Side-chain changes in a minibinder against a DUF3168 protein

The surface that the binder covered was formed by two helices and their adjoining loops on a DUF3168 domain-containing protein from Staphylococcaceae. It mixed aromatic and aliphatic side chains with polar and charged ones.

The target sequence was: MSNWVSAHEELYNGVFNMVYQSPLKAKVNSVEDGVKKELVTPYIVIGETNVTESVTSTSMREDIAVQMHVYADSKPECRELMKWLKFYTRVKIPMEHYEVEKIRLSNEQMMTDIDQYTAHGVLRLVYTVRHHVLYRNEN

The 65-residue binder, which faced this surface with its second and third helices, started as: MSVEEMREKLREAEENGESLFEVGLQTFAELAFMLKKDPDDEEVKEAHKILGAILFELFKEAEAQ

Predicted complex (target, then binder):
């Protein structure tokens, strides 16, 4: 237990890079790691992570939730960007020390932001990752 | 991974009835990871560029529908 390093940083960086290097980057003004002052819609924030550890006698696994945001000038634009954000992030993100085993959609919703004019989409994916140094016995 | 190896993965996916978009996207993620580790790998850089263009066209086609 104490010797394990969480995958959360490698996973977060991989998700961020996947969005940043995708065609979605050309459809937004920016991809950010947090909400910042004076960002221009449309933009994407790859934000908060939550980690839940699951350990067995033969494996180390984590469920890592990555919450992502789309801010757009209209609900149709937000829906479209959310569709493609979901598409590009539901992939087994390659990592040096970990392997994504499965990905599930935890939450997807859209709302009007506190300014009453910005469409705001929230996407929460949960990645189950296995640490490379722990293999299952074949039987 | 070379451009030819990347194209073969896509052909095999199509022949096996797998989603070309899903396999292409997974391959793109792998190429991006390889380039992060070795940014000067020209073979991987070319494959990544070409696959990015393929995915962009698939994205545009989906929007038209």
């Amino acid at each position: 237990m104490s010797n394990w390093v969480s995958a959360h940083e490698e996973l977060y960086n991989g998700v961020f890079n996947m969005v940043y290097q995708s065609p979605l980057k050309a459809k937004v003004n920016s991809v950010e790691d947090g909400v910042k002052k004076e960002l221009v819609t449309p933009y994407i924030v790859i934000g908060e992570t939550n980690v839940t550890e699951s350990v067995t006698s033969t494996s180390m696994r984590e469920d890592i939730a990555v919450q992502m945001h789309v801010y757009a000038d209209s609900k149709p634009e937000c829906r479209e960007l959310m569709k493609w954000l979901k598409f590009y992030t539901r992939v087994k993100i390659p990592m040096e020390h970990y392997e994504v085993e499965k990905i599930r959609l935890s939450n997807e919703q859209m709302m009007t932001d506190i300014d009453q004019y910005t469409a705001h989409g929230v996407l929460r994916l949960v990645y189950t990752v296995r640490h490379h140094v722990l293999y299952r016995n074949e039987n | 991974m070379s451009v030819e190896e990347m194209r073969e993965k896509l052909r095999e996916a199509e022949e096996n009835g797998e989603s070309l978009f899903e396999v292409g996207l997974q391959t793109f993620a792998e190429l991006a990871f390889m380039l992060k580790k070795d940014p000067d790998d020209e073979e991987v850089k070319e494959a990544h560029k070409i696959l990015g263009a393929i995915l962009f066209e698939l994205f545009k086609e989906a929007e038209a529908q």

Every structure and binding outcome here came from computation, and none from experiment. Each mutant was compared with the parent sequence, meaning the best design up to that point. Changes were always in the binder, and target residues are labelled as such.

1. The first change, L to I at position 25, left predicted affinity about the same. Both side chains reached from helix 2 to target M18, F87, Y88 and V91, so this hydrophobic patch seemed indifferent to where the chain branched. L25 stayed.

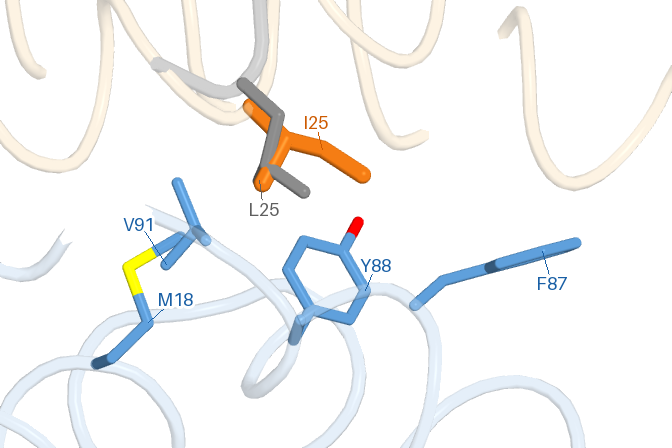
L to I at position 25 is shown with the old side chain gray, the new one orange, and target M18, F87, Y88 and V91 blue. In every panel, a dashed line is a polar contact in that particular model; some don't hold up in repeat predictions, and the text doesn't count them.

2. With F to L at position 59 and A to L at position 62, the mutant was predicted to bind about as well as the parent sequence. On helix 3, L59 kept the contact with target W84 and added target F87, while position 62 made no lasting contact in either form. Neither change was kept.

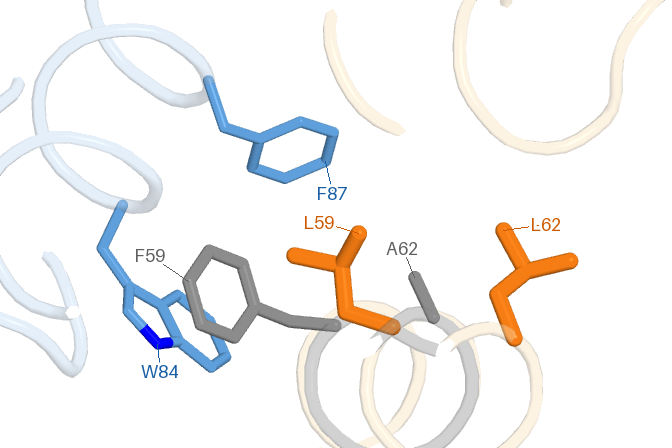
F to L at position 59 and A to L at position 62 are shown with target W84 and F87, the old binder overlaid on the new pose.

3. Changing F to Y at position 59 also made little difference to predicted affinity. Tyrosine, like leucine, touched target F87 as well as W84, suggesting that several large side chains could serve here. F59 remained.

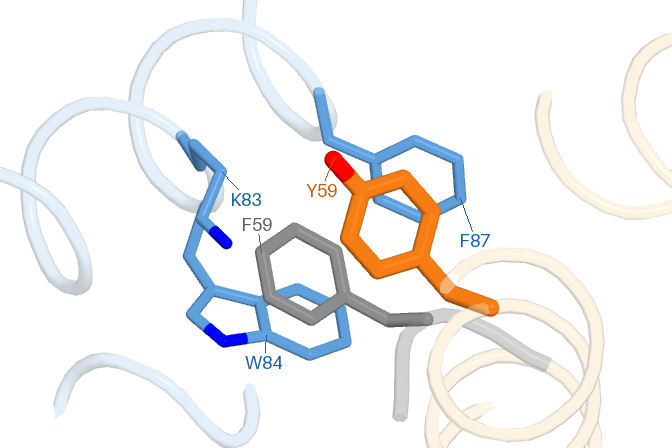
F to Y at position 59 is shown with target K83, W84 and F87, the old binder overlaid on the new pose.

4. A to Y at position 29, with E to F at position 30, made the mutant far less likely to bind, by the model. A29 had nestled against target M18, V91 and P94, whereas E30 only grazed that proline. No reliable pose emerged, and the pair was dropped. Tyrosine probably overfilled the alanine's space, though its effect was not isolated.

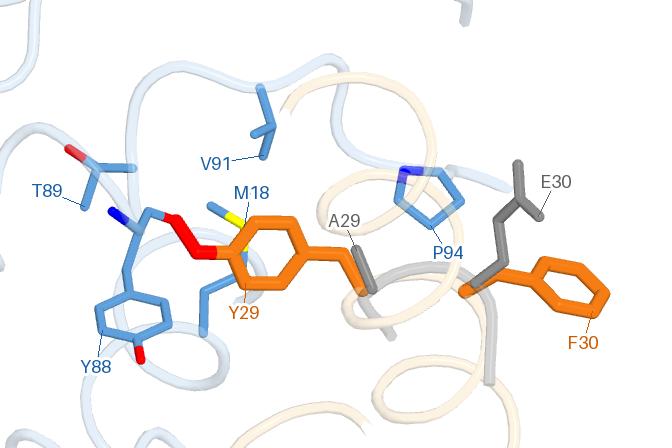
A to Y at position 29 and E to F at position 30 are shown with target M18, V91 and P94.

5. For F to R at position 21 with A to P at position 29, predicted affinity was far lower. F21 had rested on target F87, but this mutant could not be placed with confidence and was discarded. Proline may have disrupted helix 2, and arginine may have suited its aromatic neighbour poorly.

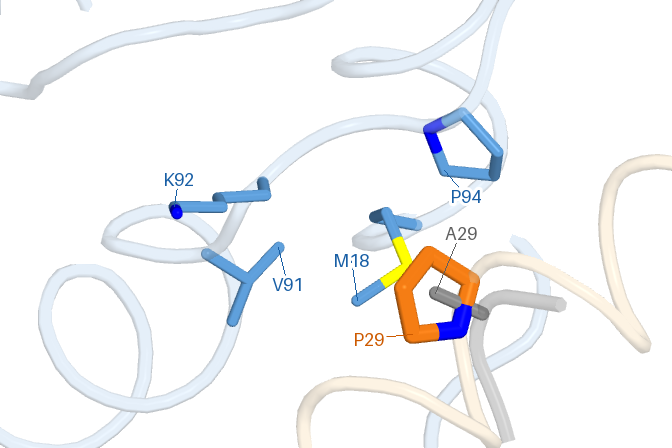
A to P at position 29 is shown with target M18, V91, K92 and P94.

6. The mutant carrying F to A at position 21 and F to D at position 56 was predicted to bind better. A21 gave up steady contact with target F87. On helix 3, where F56 had leaned on target P23, D56 formed a salt bridge with target K27 and touched target W84. Binder E63 also met target K83. The new charge pair was a plausible cause, and both changes entered the parent sequence.

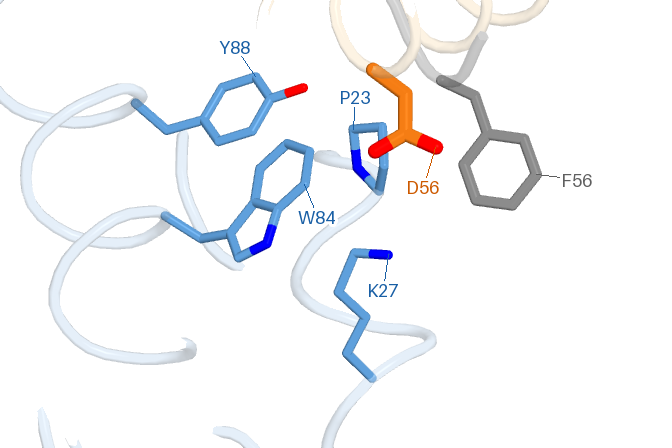
F to D at position 56 is shown with target P23, K27, W84 and Y88.

7. K to Y at position 37, with L to Y at position 55, lowered predicted affinity. K37 had formed a salt bridge with target E96, which Y37 only brushed. Y55 added target Y88 to leucine's contact with target F87, but neighbouring contacts rearranged, and D56 left target W84. The lost charge pair or the added bulk could have been responsible, and neither change was kept.

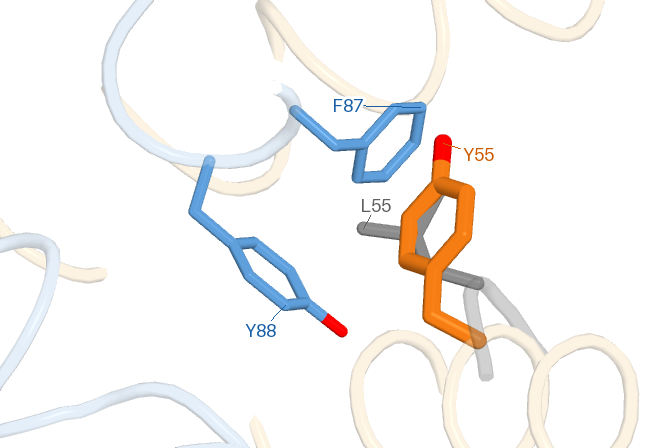
L to Y at position 55 is shown with target F87 and Y88.

8. After F to V at position 28 and A to Y at position 32, the binder was predicted to bind more weakly. F28 had spanned target M18, S22 and Y88, while V28 held no steady contact. Y32 hydrogen-bonded to target N17, as A32 had through a backbone bond, and lay against target N17 and Q21. The pose shifted, perhaps because one ring was removed and another added. The parent sequence stood.

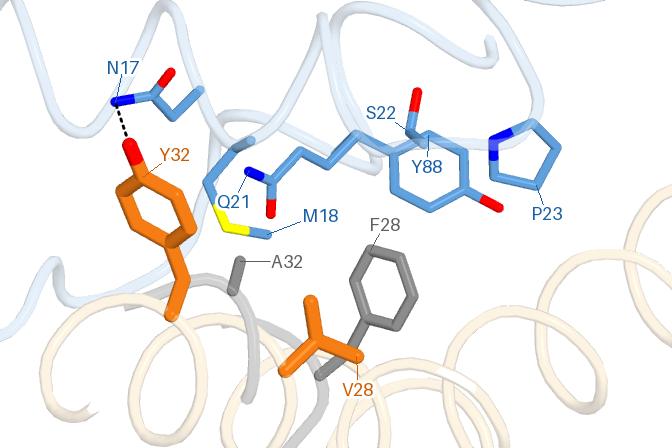
F to V at position 28 and A to Y at position 32 are shown with target N17, M18, Q21, S22 and Y88.

9. L to V at position 35 left the mutant about as likely to bind, by the model. Leucine had only skimmed target Q21, so shortening it out of reach probably cost little. L35 stayed.

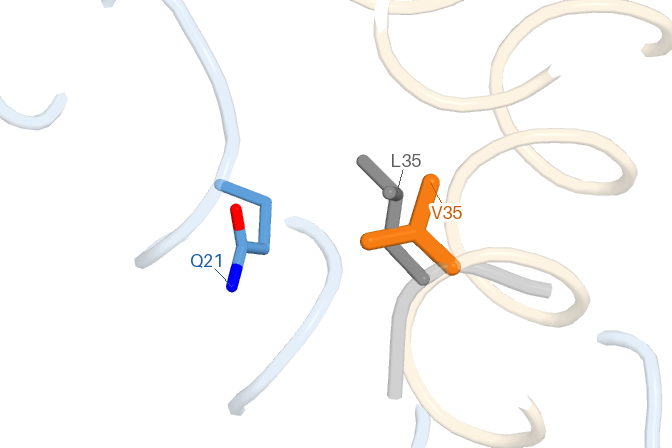
L to V at position 35 is shown with target Q21.

10. With L to R at position 25 and K to Y at position 36, predicted affinity held roughly steady. R25 lost target M18 and Y88 but still lay against target F87 and V91, and its hydrogen bond to the backbone of that phenylalanine may have compensated. Position 36 touched target N17 either way. Neither change was carried forward.

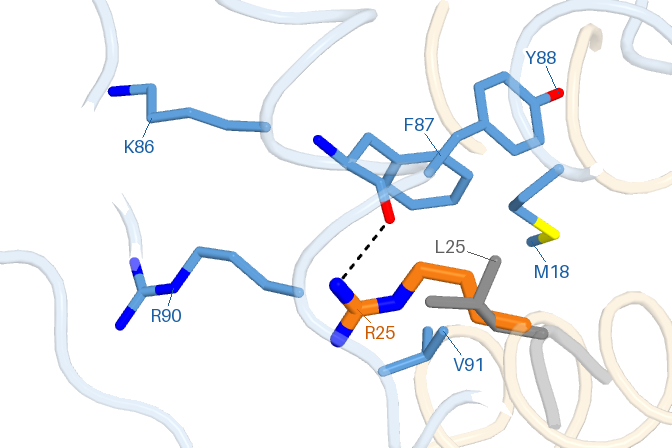
L to R at position 25 is shown with target M18, F87, Y88 and V91.

11. A to I at position 32 gave a mutant predicted to bind far more tightly. Alanine had offered a backbone hydrogen bond with target N17, whereas isoleucine packed against target N17, M18 and Q21, while binder F28 lost its contact with that methionine. The larger hydrophobic side chain apparently filled space that alanine had left open. I32 joined the parent sequence.

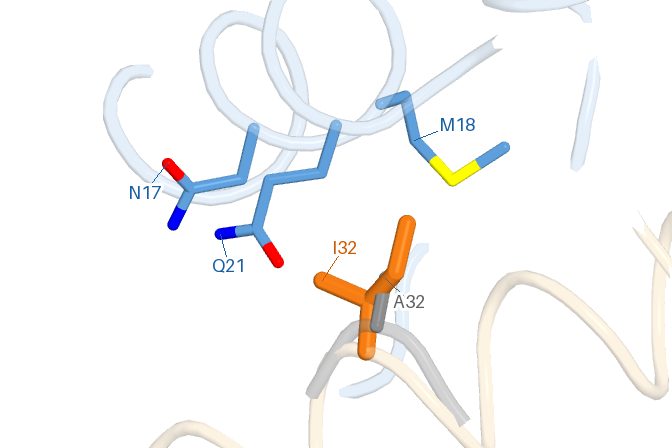
A to I at position 32 is shown with target N17, M18 and Q21.

12. The combination of I to V at position 32 and H to F at position 48 was predicted to bind worse. Valine reached the same target residues with less bulk. On helix 3, F48 still touched target Q21 but could not make histidine's hydrogen bond to its backbone. D56 also lost target P23 and its salt bridge with target K27. Any of these losses might have mattered, and the mutant was set aside.

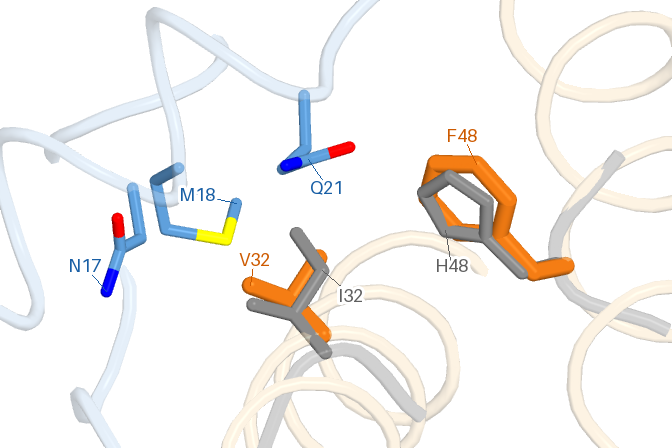
I to V at position 32 and H to F at position 48 are shown with target N17, M18 and Q21.

13. For A to L at position 21 with F to Y at position 33, predicted affinity was higher. By now A21 touched target F87, and leucine presumably covered that ring more fully. Y33 kept target P94 and M95 but lost target E96, and binder K60 gained target W84. Both changes passed into the parent sequence, their separate shares unresolved.

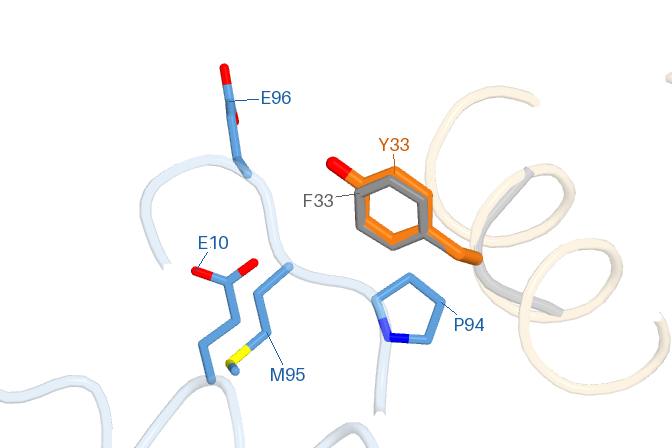
F to Y at position 33 is shown with target E10, P94, M95 and E96.

14. E to D at position 22, with Y to F at position 33, left predicted affinity essentially unchanged. Neither acid at 22 engaged the target, and F33 regained target E96. The tyrosine hydroxyl thus seemed dispensable, which pointed to L21 as the likelier source of the previous gain. The parent sequence was retained.

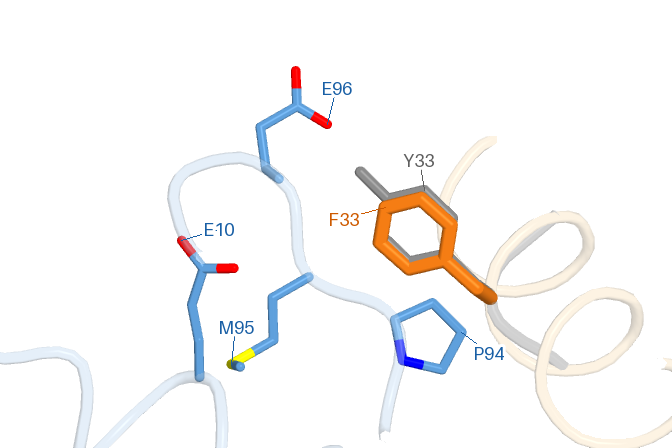
Y to F at position 33 is shown with target E10, P94, M95 and E96.

15. With I to Q at position 32 and K to I at position 37, the mutant was less likely to bind, by the model. Glutamine hydrogen-bonded to the backbone of target G14 and M18 but no longer packed against target Q21, to which H48 also lost its hydrogen bond. I37 gave up the salt bridge with target E96. The new polar bonds apparently did not repay these losses, and both changes were dropped.

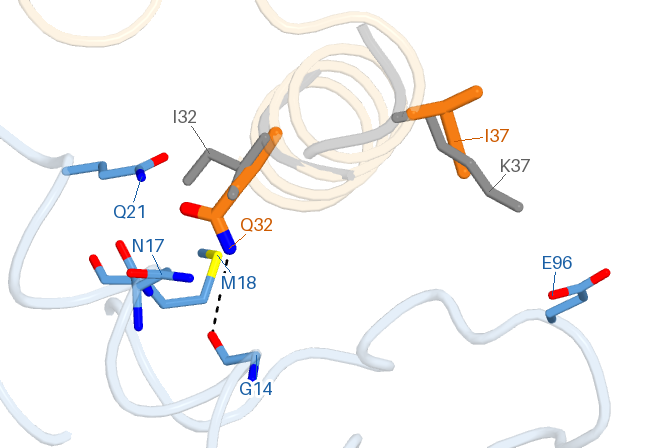
I to Q at position 32 and K to I at position 37 are shown with target G14, N17, M18, Q21 and E96.

16. F to Q at position 28, with E to W at position 63, was predicted to bind far worse. F28 had rested on target S22 and Y88, while Q28 only grazed target M18, Q21 and Y88. W63 lay against target K83 in place of glutamate's salt bridge. Lost aromatic packing and lost charge pairing were both plausible causes, and neither change was kept.

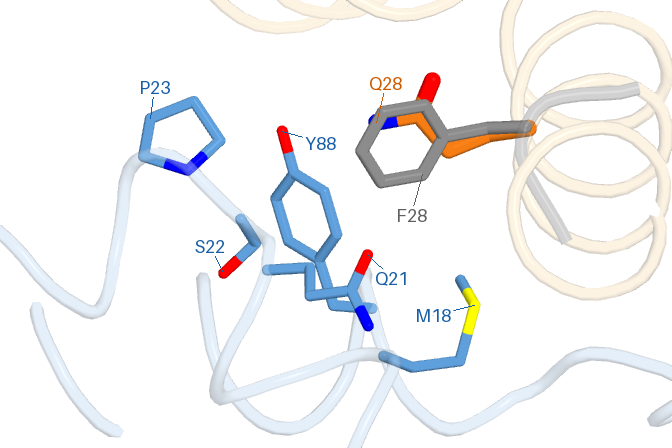
F to Q at position 28 is shown with target M18, Q21, S22, P23 and Y88.

The best design overall was mutant 13, which differed from the start by L21, I32, Y33 and D56. It was predicted to bind far better than the starting design, with a confidently modelled interface.

Its sequence was: MSVEEMREKLREAEENGESLLEVGLQTFAELIYMLKKDPDDEEVKEAHKILGAILDELFKEAEAQ

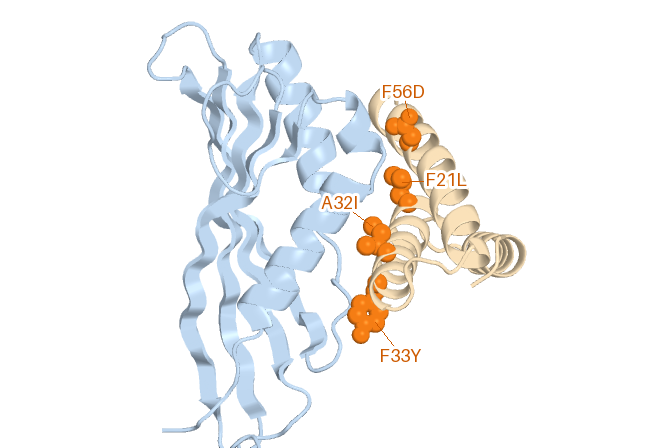
The whole final complex is shown with the target pale blue, the binder pale orange, and the side chains that differ from the start as orange spheres.

For this target, the predictions favored a hydrophobic face on helix 2. The clearest preference was isoleucine at 32, against target N17, M18 and Q21. Paired changes suggested a small residue at 29, phenylalanine at 28 and leucine at 21, while either phenylalanine or tyrosine served at 33. Positions 25 and 59 also carried contacts but accepted other sizeable side chains.

Around that face, the predictions favored complementary charges: K37 for target E96, D56 for target K27 and E63 for target K83, with H48 hydrogen-bonded to the backbone of target Q21. Judging from the paired changes, the things to avoid were bulk or proline at 29, loss of the ring at 28, a smaller, polar or aromatic replacement for I32, and trading those polar partners for hydrophobic side chains.